How does a nanobody grip a surface that mixes acidic side chains, greasy patches and exposed backbone? Charges need partners, and polar groups stripped of water need new hydrogen bonds. That is the problem posed by this site on a dinitrogenase iron-molybdenum cofactor biosynthesis domain-containing protein from Desulfosarcina.

Target: MTKIAIPTFRKRVSPVFDTCKHMLVINCKNGSEVGRESIFLDNMTLNERCRIIENLGVTVIICGGISEAFGKILKCVKIELTNGIAGEVEDVLSAYLDGCLDTPKFYMPGFNPNGERK

Starting nanobody: QVQLQESGGGLVQPGGSLRLSCAASGFTDIIASLRWYRQAPGEEREFVAFIRLKVDRTNYADSVKGRFTISRDNGKNTLYLQMNSLKPEDTAVYFCVARELYGARSWGQGTQVTVSS

This is the structural model for those sequences.
């Protein structure tokens, strides 16, 4: 069982993780989604958000904008982090699962995929 | 750090089969996904096959669908590419690539596959 978290705004990936109000957690097993739940994050600090993510057993995060500070906090708990992503949640999730997420159609405006992403 | 070693390449006639292996070692618990790329002389690397390890989800390039199958050793960090119905255009160096938790990638050295009569 693998749990994937996607900060959301309506049906799209939220442009900002640090202050987003909603996060979708998708449960995956045997190549497929087997469940999902919506998590309300309003008024939570970055440390509280990390604690919830850890307590839920999330191991993958796909998000848009994220501060350097929050990214550092999340790295301490060995979460796979893919940031700089924009798009409809369902398209993004499918592309992640199939290894097709690293394409320009999913880049946030101004995102620069430096280093090992090429 | 993760280290990858490909094997199983060789010379085969059109219509034949090969099975490539990619053995992962080092800190393999940080591997999120594995892929095969290939590169023919004078061409850019092209995607061949992908597996999202923890979900066990696979994907293939259109040019190899139905002929190639990606799989993994049960309980081990060995990735396989079964290549059937090989064609001359499959001739290339095949690379195994691991993507780690924070987006870092590790490449193997490649294994040559040559399909000719």
């Amino acid at each position: 069982m693998t749990k994937i978290a996607i900060p959301t705004f309506r049906k799209r990936v939220s442009p900002v993780f640090d202050t987003c109000k909603h996060m979708l957690v998708i449960n995956c097993k045997n190549g497929s989604e087997v469940g999902r739940e919506s998590i309300f994050l309003d008024n939570m600090t970055l440390n509280e958000r990390c604690r919830i993510i850890e307590n839920l057993g999330v191991t993958v995060i796909i998000c848009g904008g994220i501060s350097e500070a929050f990214g550092k906090i999340l790295k301490c708990v060995k979460i796979e982090l893919t940031n700089g992503i924009a798009g409809e949640v369902e398209d993004v999730l499918s592309a992640y699962l199939d290894g097709c997420l690293d394409t320009p159609k999913f880049y946030m405006p101004g995102f620069n995929p430096n280093g090992e992403r090429k | 750090q993760v280290q990858l070693q490909e094997s199983g390449g060789g010379l085969v006639q059109p219509g034949g089969s090969l099975r490539l292996s990619c053995a992962a070692s080092g800190f393999t618990d940080i591997i999120a996904s594995l892929r095969w790329y290939r590169q023919a002389p004078g061409e850019e690397r092209e995607f061949v096959a992908f597996i999202r390890l923890k979900v066990d989800r696979t994907n293939y390039a259109d040019s190899v669908k139905g002929r190639f199958t990606i799989s993994r050793d049960n309980g081990k960090n060995t990735l396989y590419l079964q290549m059937n119905s090989l064609k001359p255009e499959d001739t290339a160096v095949y690379f195994c690539v691991a993507r780690e938790l924070y987006g870092a990638r590790s490449w193997g050295q490649g294994t040559q596959v040559t399909v000719s009569s």

Every structure and binding outcome here is a computed prediction, with no measurement behind it. Numbering runs sequentially along each chain rather than by an antibody scheme. Mutations are always in the binder, and each candidate is compared with the parent, the best design so far.

## Candidate 1

Is predicted binding worse or better with R to L at position 57 and L to A at 101?

Result: Much worse, with no reliable pose. In the parent, CDR2's R57 forms a salt bridge with target D98 and hydrogen-bonds to target G31's backbone; leucine's side chain can do neither. CDR3's L101 rests against target K78 and E80, which alanine may not reach. Either loss could matter.

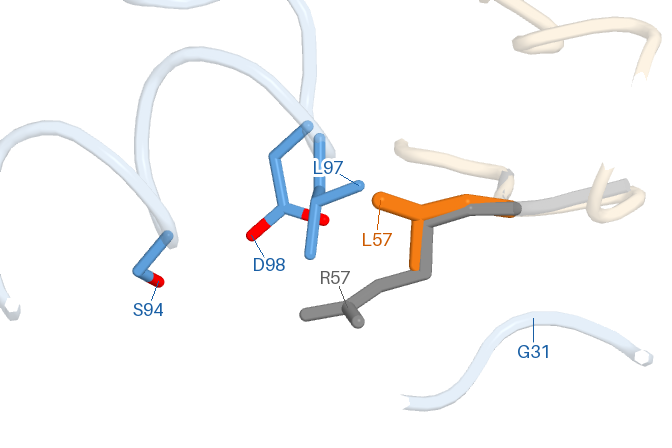
R to L at 57 on the parent's pose, with the old side chain gray, the new orange, and target G31, L97 and D98 blue. The close-ups each come from a single predicted structure, whose polar contacts are dashed; the text follows the consensus of the predictions, so the two can differ.

## Candidate 2

With R to A at position 35, F to Y at 50 and G to V at 103, is the modelled binder tighter or looser?

Result: Far looser, and its placement is uncertain. Alanine cannot keep CDR1 R35's hydrogen bond to target G99's backbone. F50 lies against target D98 and G99, while G103 has no steady contact. The three effects cannot be separated.

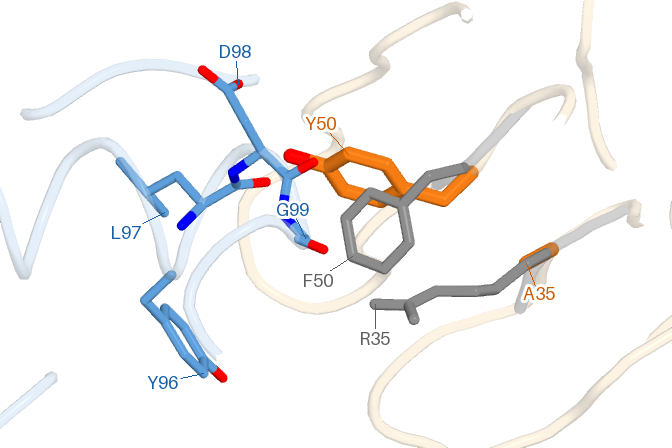
F to Y at 50 and R to A at 35 on the parent's pose, beside target D98 and G99.

## Candidate 3

True or false: Y to D at position 102 raises predicted affinity.

Result: True, and this becomes the parent. Y102 touches target K75 and hydrogen-bonds to its backbone, whereas aspartate makes no lasting contact. Binder K54 also stops leaning on target T2. These losses do not explain the gain.

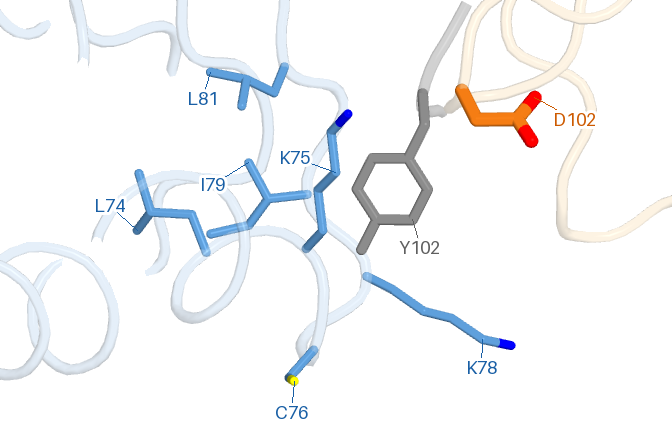
Y to D at 102, near target K75 and L81.

## Candidate 4

Do I to S at position 30, R to N at 52 and D to Y at 102 make computed binding worse or better?

Result: Much better, and all three carry forward. N52 gives up arginine's salt bridge to target E80 but still touches target Y96 and bonds to its backbone. Binder K54 now settles against target T59, V60 and E80, perhaps because the shorter N52 leaves room. Y102 regains target K75 and adds L81, while position 30 stays out of contact. No mutation earns sole credit.

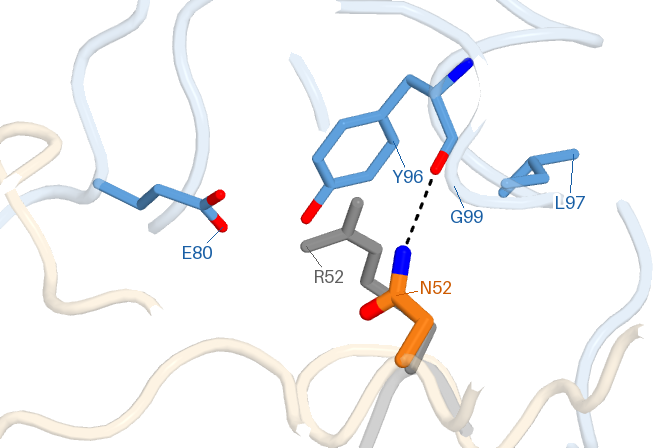
R to N at 52, with target E80 and Y96.

## Candidate 5

Is the candidate with F to K at position 50, K to S at 54 and Y to E at 102 predicted to be tighter or looser?

Result: Far looser; no dependable complex emerges. The aromatic rings facing target D98, G99 and K75 are gone, as is the long chain lying along target T59, V60 and E80. Lost packing is a plausible cause.

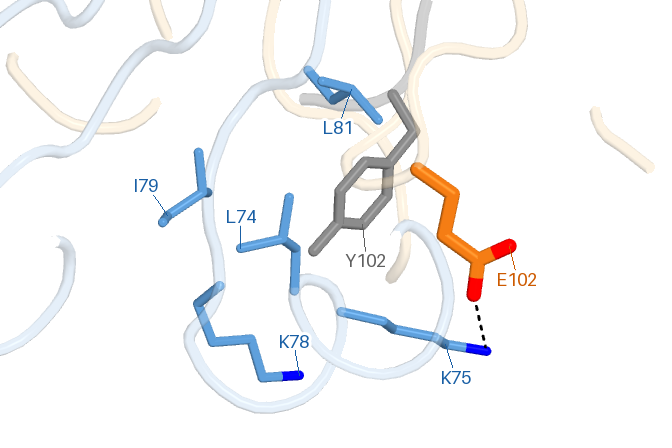
Y to E at 102, near target K75 and L81.

## Candidate 6

True or false: R to L at position 35, N to L at 59 and L to I at 101 boost modelled affinity.

Result: False; it falls sharply and the binder docks differently. Hydrogen bonds from R35 and N59 to the target backbone at G99 and D98 vanish. L35 only grazes the target and L59 meets target C100. I101 keeps the backbone bond to target L81 but leaves E80. Replacing polar donors with hydrocarbon may be the cost.

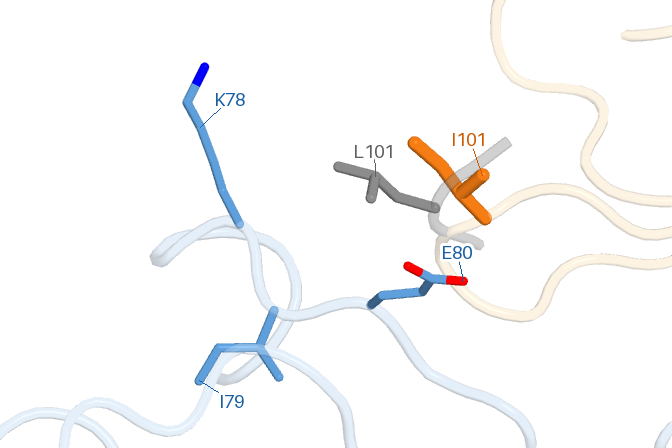
L to I at 101, beside target K78, I79 and E80.

## Candidate 7

Is expected binding worse or better with R to N at position 35, R to L at 99 and L to Y at 101?

Result: Much worse, without a trustworthy pose. Leucine cannot reproduce R99's salt bridge to target E80 or its hydrogen bond to T82. N35 may fall short of target G99, and Y101 may crowd E80. Blame remains unassigned.

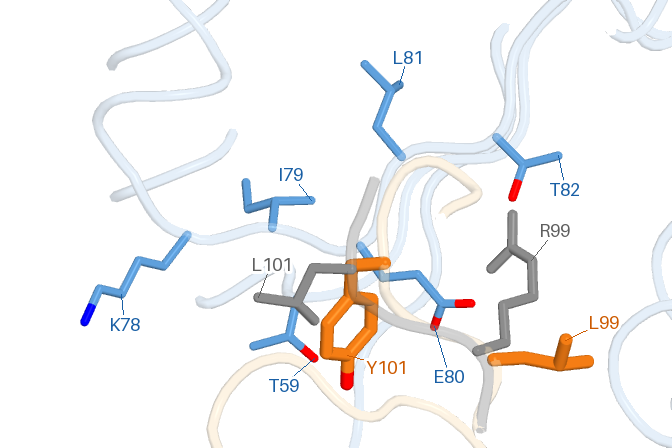
L to Y at 101 and R to L at 99 on the parent's pose, near target E80, L81 and T82.

## Candidate 8

Does R to Y at position 57 give a tighter or looser predicted binder?

Result: Far looser. The pose changes, and Y57 lands on target P104, abandoning arginine's contacts with G31, L97 and D98. This lone mutation suggests that arginine's charge and reach help anchor the binder.

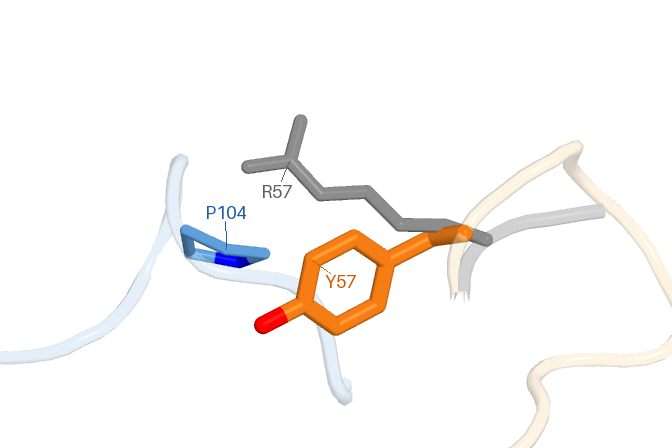
R to Y at 57 near target P104, with the parent laid onto the new pose.

## Candidate 9

True or false: N to E at position 52 increases computed affinity.

Result: False; it drops steeply, and the pose is unresolved. Asparagine can donate a hydrogen bond to target Y96's backbone. Charged glutamate cannot, and it may also be repelled by this acidic surface.

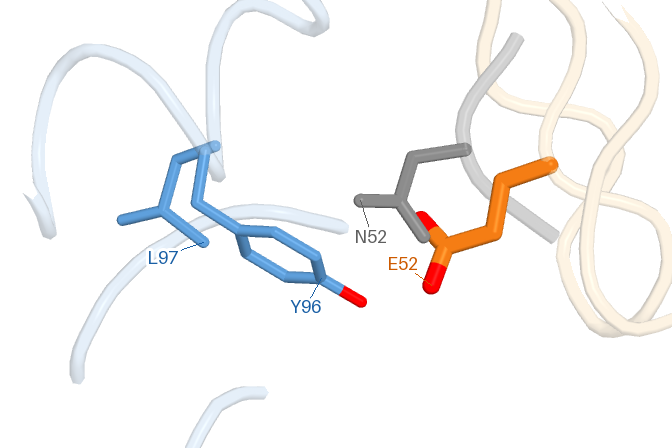
N to E at 52, beside target Y96 and L97.

## Candidate 10

Is modelled binding worse or better with K to L at position 54?

Result: Worse. Leucine keeps the backbone bond to target T2 and still touches V60 and E80, but loses T59. Binder N52's bond shifts from target Y96's backbone to its side chain. Lysine's length, and its charge near E80, probably fit better.

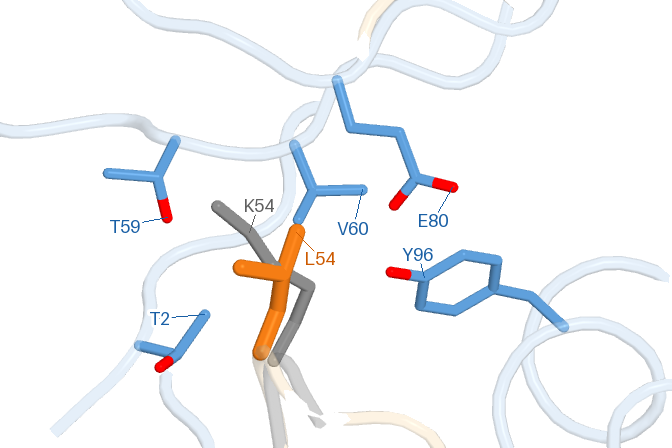
K to L at 54, among target T2, T59, V60 and E80.

## Candidate 11

With F to Y at position 50 alone, is predicted binding tighter or looser?

Result: Looser. The ring stays against target D98 and G99, and its new hydroxyl bonds to target Y96's backbone. Binder N52 switches from that backbone to the side chain, so the added bond may merely displace a useful one.

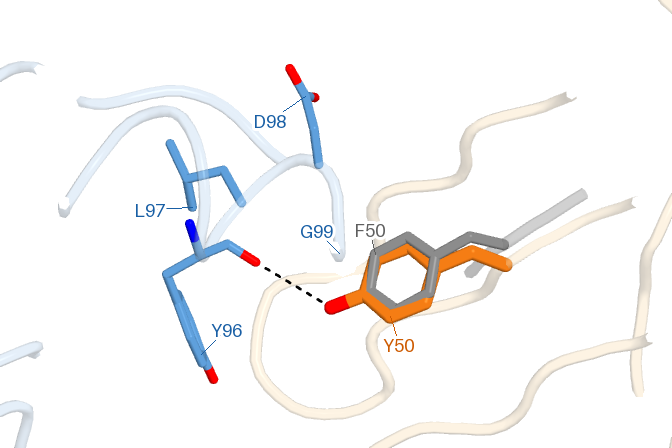
F to Y at 50, with target Y96, D98 and G99.

## Candidate 12

True or false: L to Y at position 34 and E to D at 100 raise expected affinity.

Result: True, and both pass into the parent. Neither position steadily touches the target before or after, and binder Y102 loses contact with target L81. The contacts offer no explanation, though an effect on loop shape is possible.

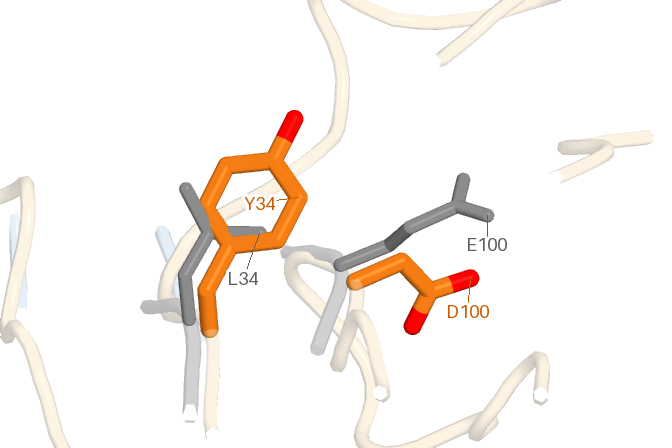
L to Y at 34 and E to D at 100, with no target residue close enough to draw.

## Candidate 13

Do R to E at position 99, Y to R at 102 and R to P at 105 make predicted binding worse or better?

Result: Much worse, with no credible placement. In this parent, binder R99 and R105 both pair with target D102. The mutations reverse one charge, remove the other, and put arginine where tyrosine meets the positive target K75. Charge mismatch is plausible, though proline could also distort CDR3.

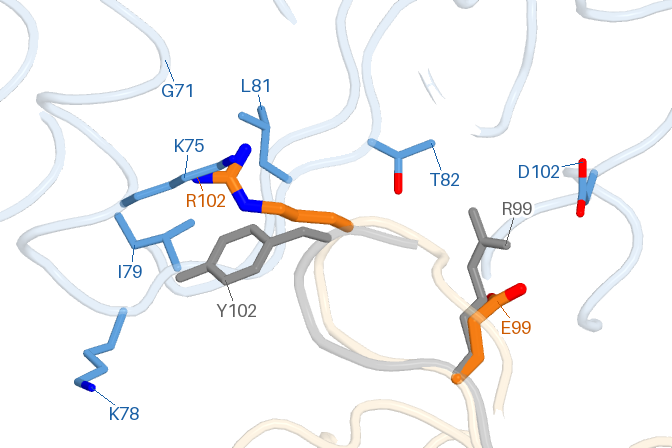
Y to R at 102 and R to E at 99 on the parent's pose, near target K75 and D102.

## Candidate 14

Is the modelled binder tighter or looser with F to Y at position 50 and N to L at 52?

Result: Far looser. L52 touches target Y96 and L97 but loses the hydrogen bond, and Y50 keeps only target G99. New contacts from binder V55 and R57 do not compensate. Tyrosine alone cost less in an earlier parent, which points toward leucine adding to the damage.

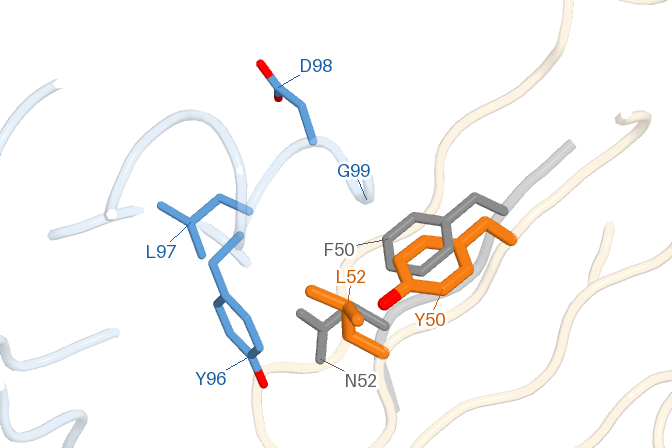
F to Y at 50 and N to L at 52, along target Y96 to G99.

## Candidate 15

True or false: N to P at position 52 improves predicted affinity.

Result: False; it falls a long way. Proline loses target Y96, and binder V55 loses target C28 and its backbone bond to G31. Binder D56 and R57 find new backbone partners, suggesting that the rigid ring reshapes CDR2.

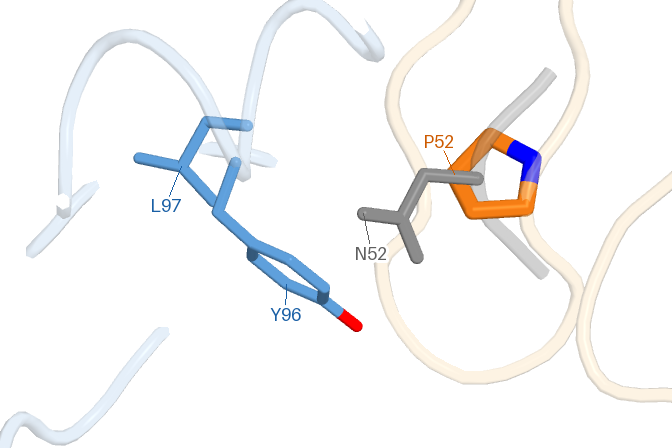
N to P at 52, beside target Y96 and L97.

## Candidate 16

Is computed binding worse or better with V to I at position 55?

Result: Worse. Isoleucine keeps valine's contacts with target T2, C28, G31 and L97. However, binder K54 loses target T59, and N52's bond moves off target Y96's backbone. The extra carbon may nudge the loop out of a snug fit.

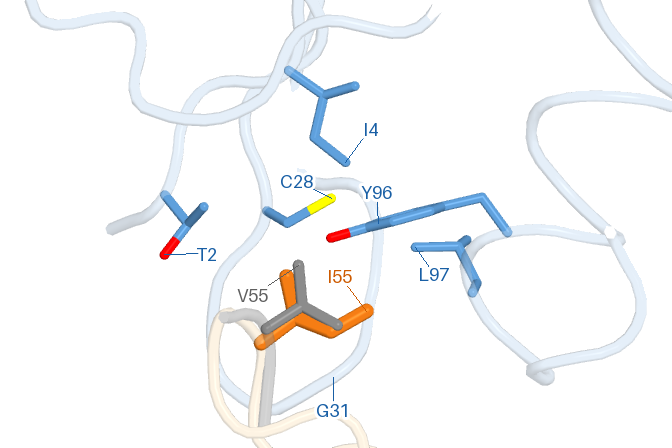
V to I at 55, among target T2, C28, G31 and L97.

## What the target favors

Candidate 12 is the best overall, with a confidently modelled interface and far better predicted binding than the start. It carries S30, Y34, N52 and D100.

Final nanobody: QVQLQESGGGLVQPGGSLRLSCAASGFTDSIASYRWYRQAPGEEREFVAFINLKVDRTNYADSVKGRFTISRDNGKNTLYLQMNSLKPEDTAVYFCVARDLYGARSWGQGTQVTVSS

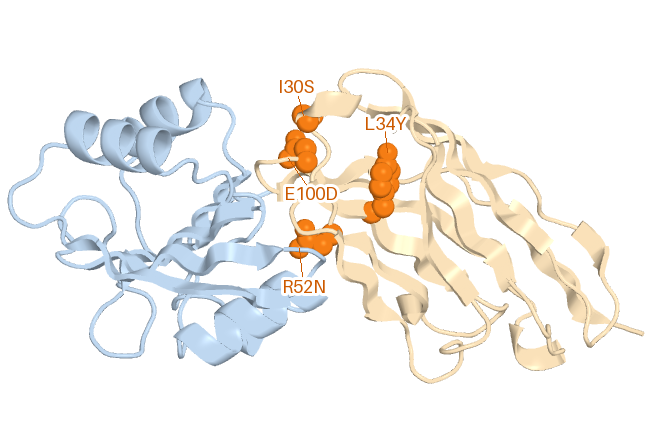
The final complex, with target pale blue, binder pale orange and side chains that differ from the start as orange spheres.

The predictions favor a closely fitted CDR2: F50 against target D98 and G99, a compact donor at 52 for target Y96's backbone, a long positive K54 beside target E80, a small hydrophobic V55 against target C28 and L97, and R57 paired with target D98.

They also favor keeping binder R35 and N59 for backbone hydrogen bonds, L101 against target K78 and E80, and R99 and R105 near target D102, although these change only in combinations. Binder position 102 is less settled, since both aspartate and tyrosine appear in improved candidates.

Avoid glutamate, proline and probably leucine at 52, extra bulk at 50 or 55, and removing positive charges that face the target's acids. An added contact is no guarantee of better predicted binding when it disturbs its neighbours.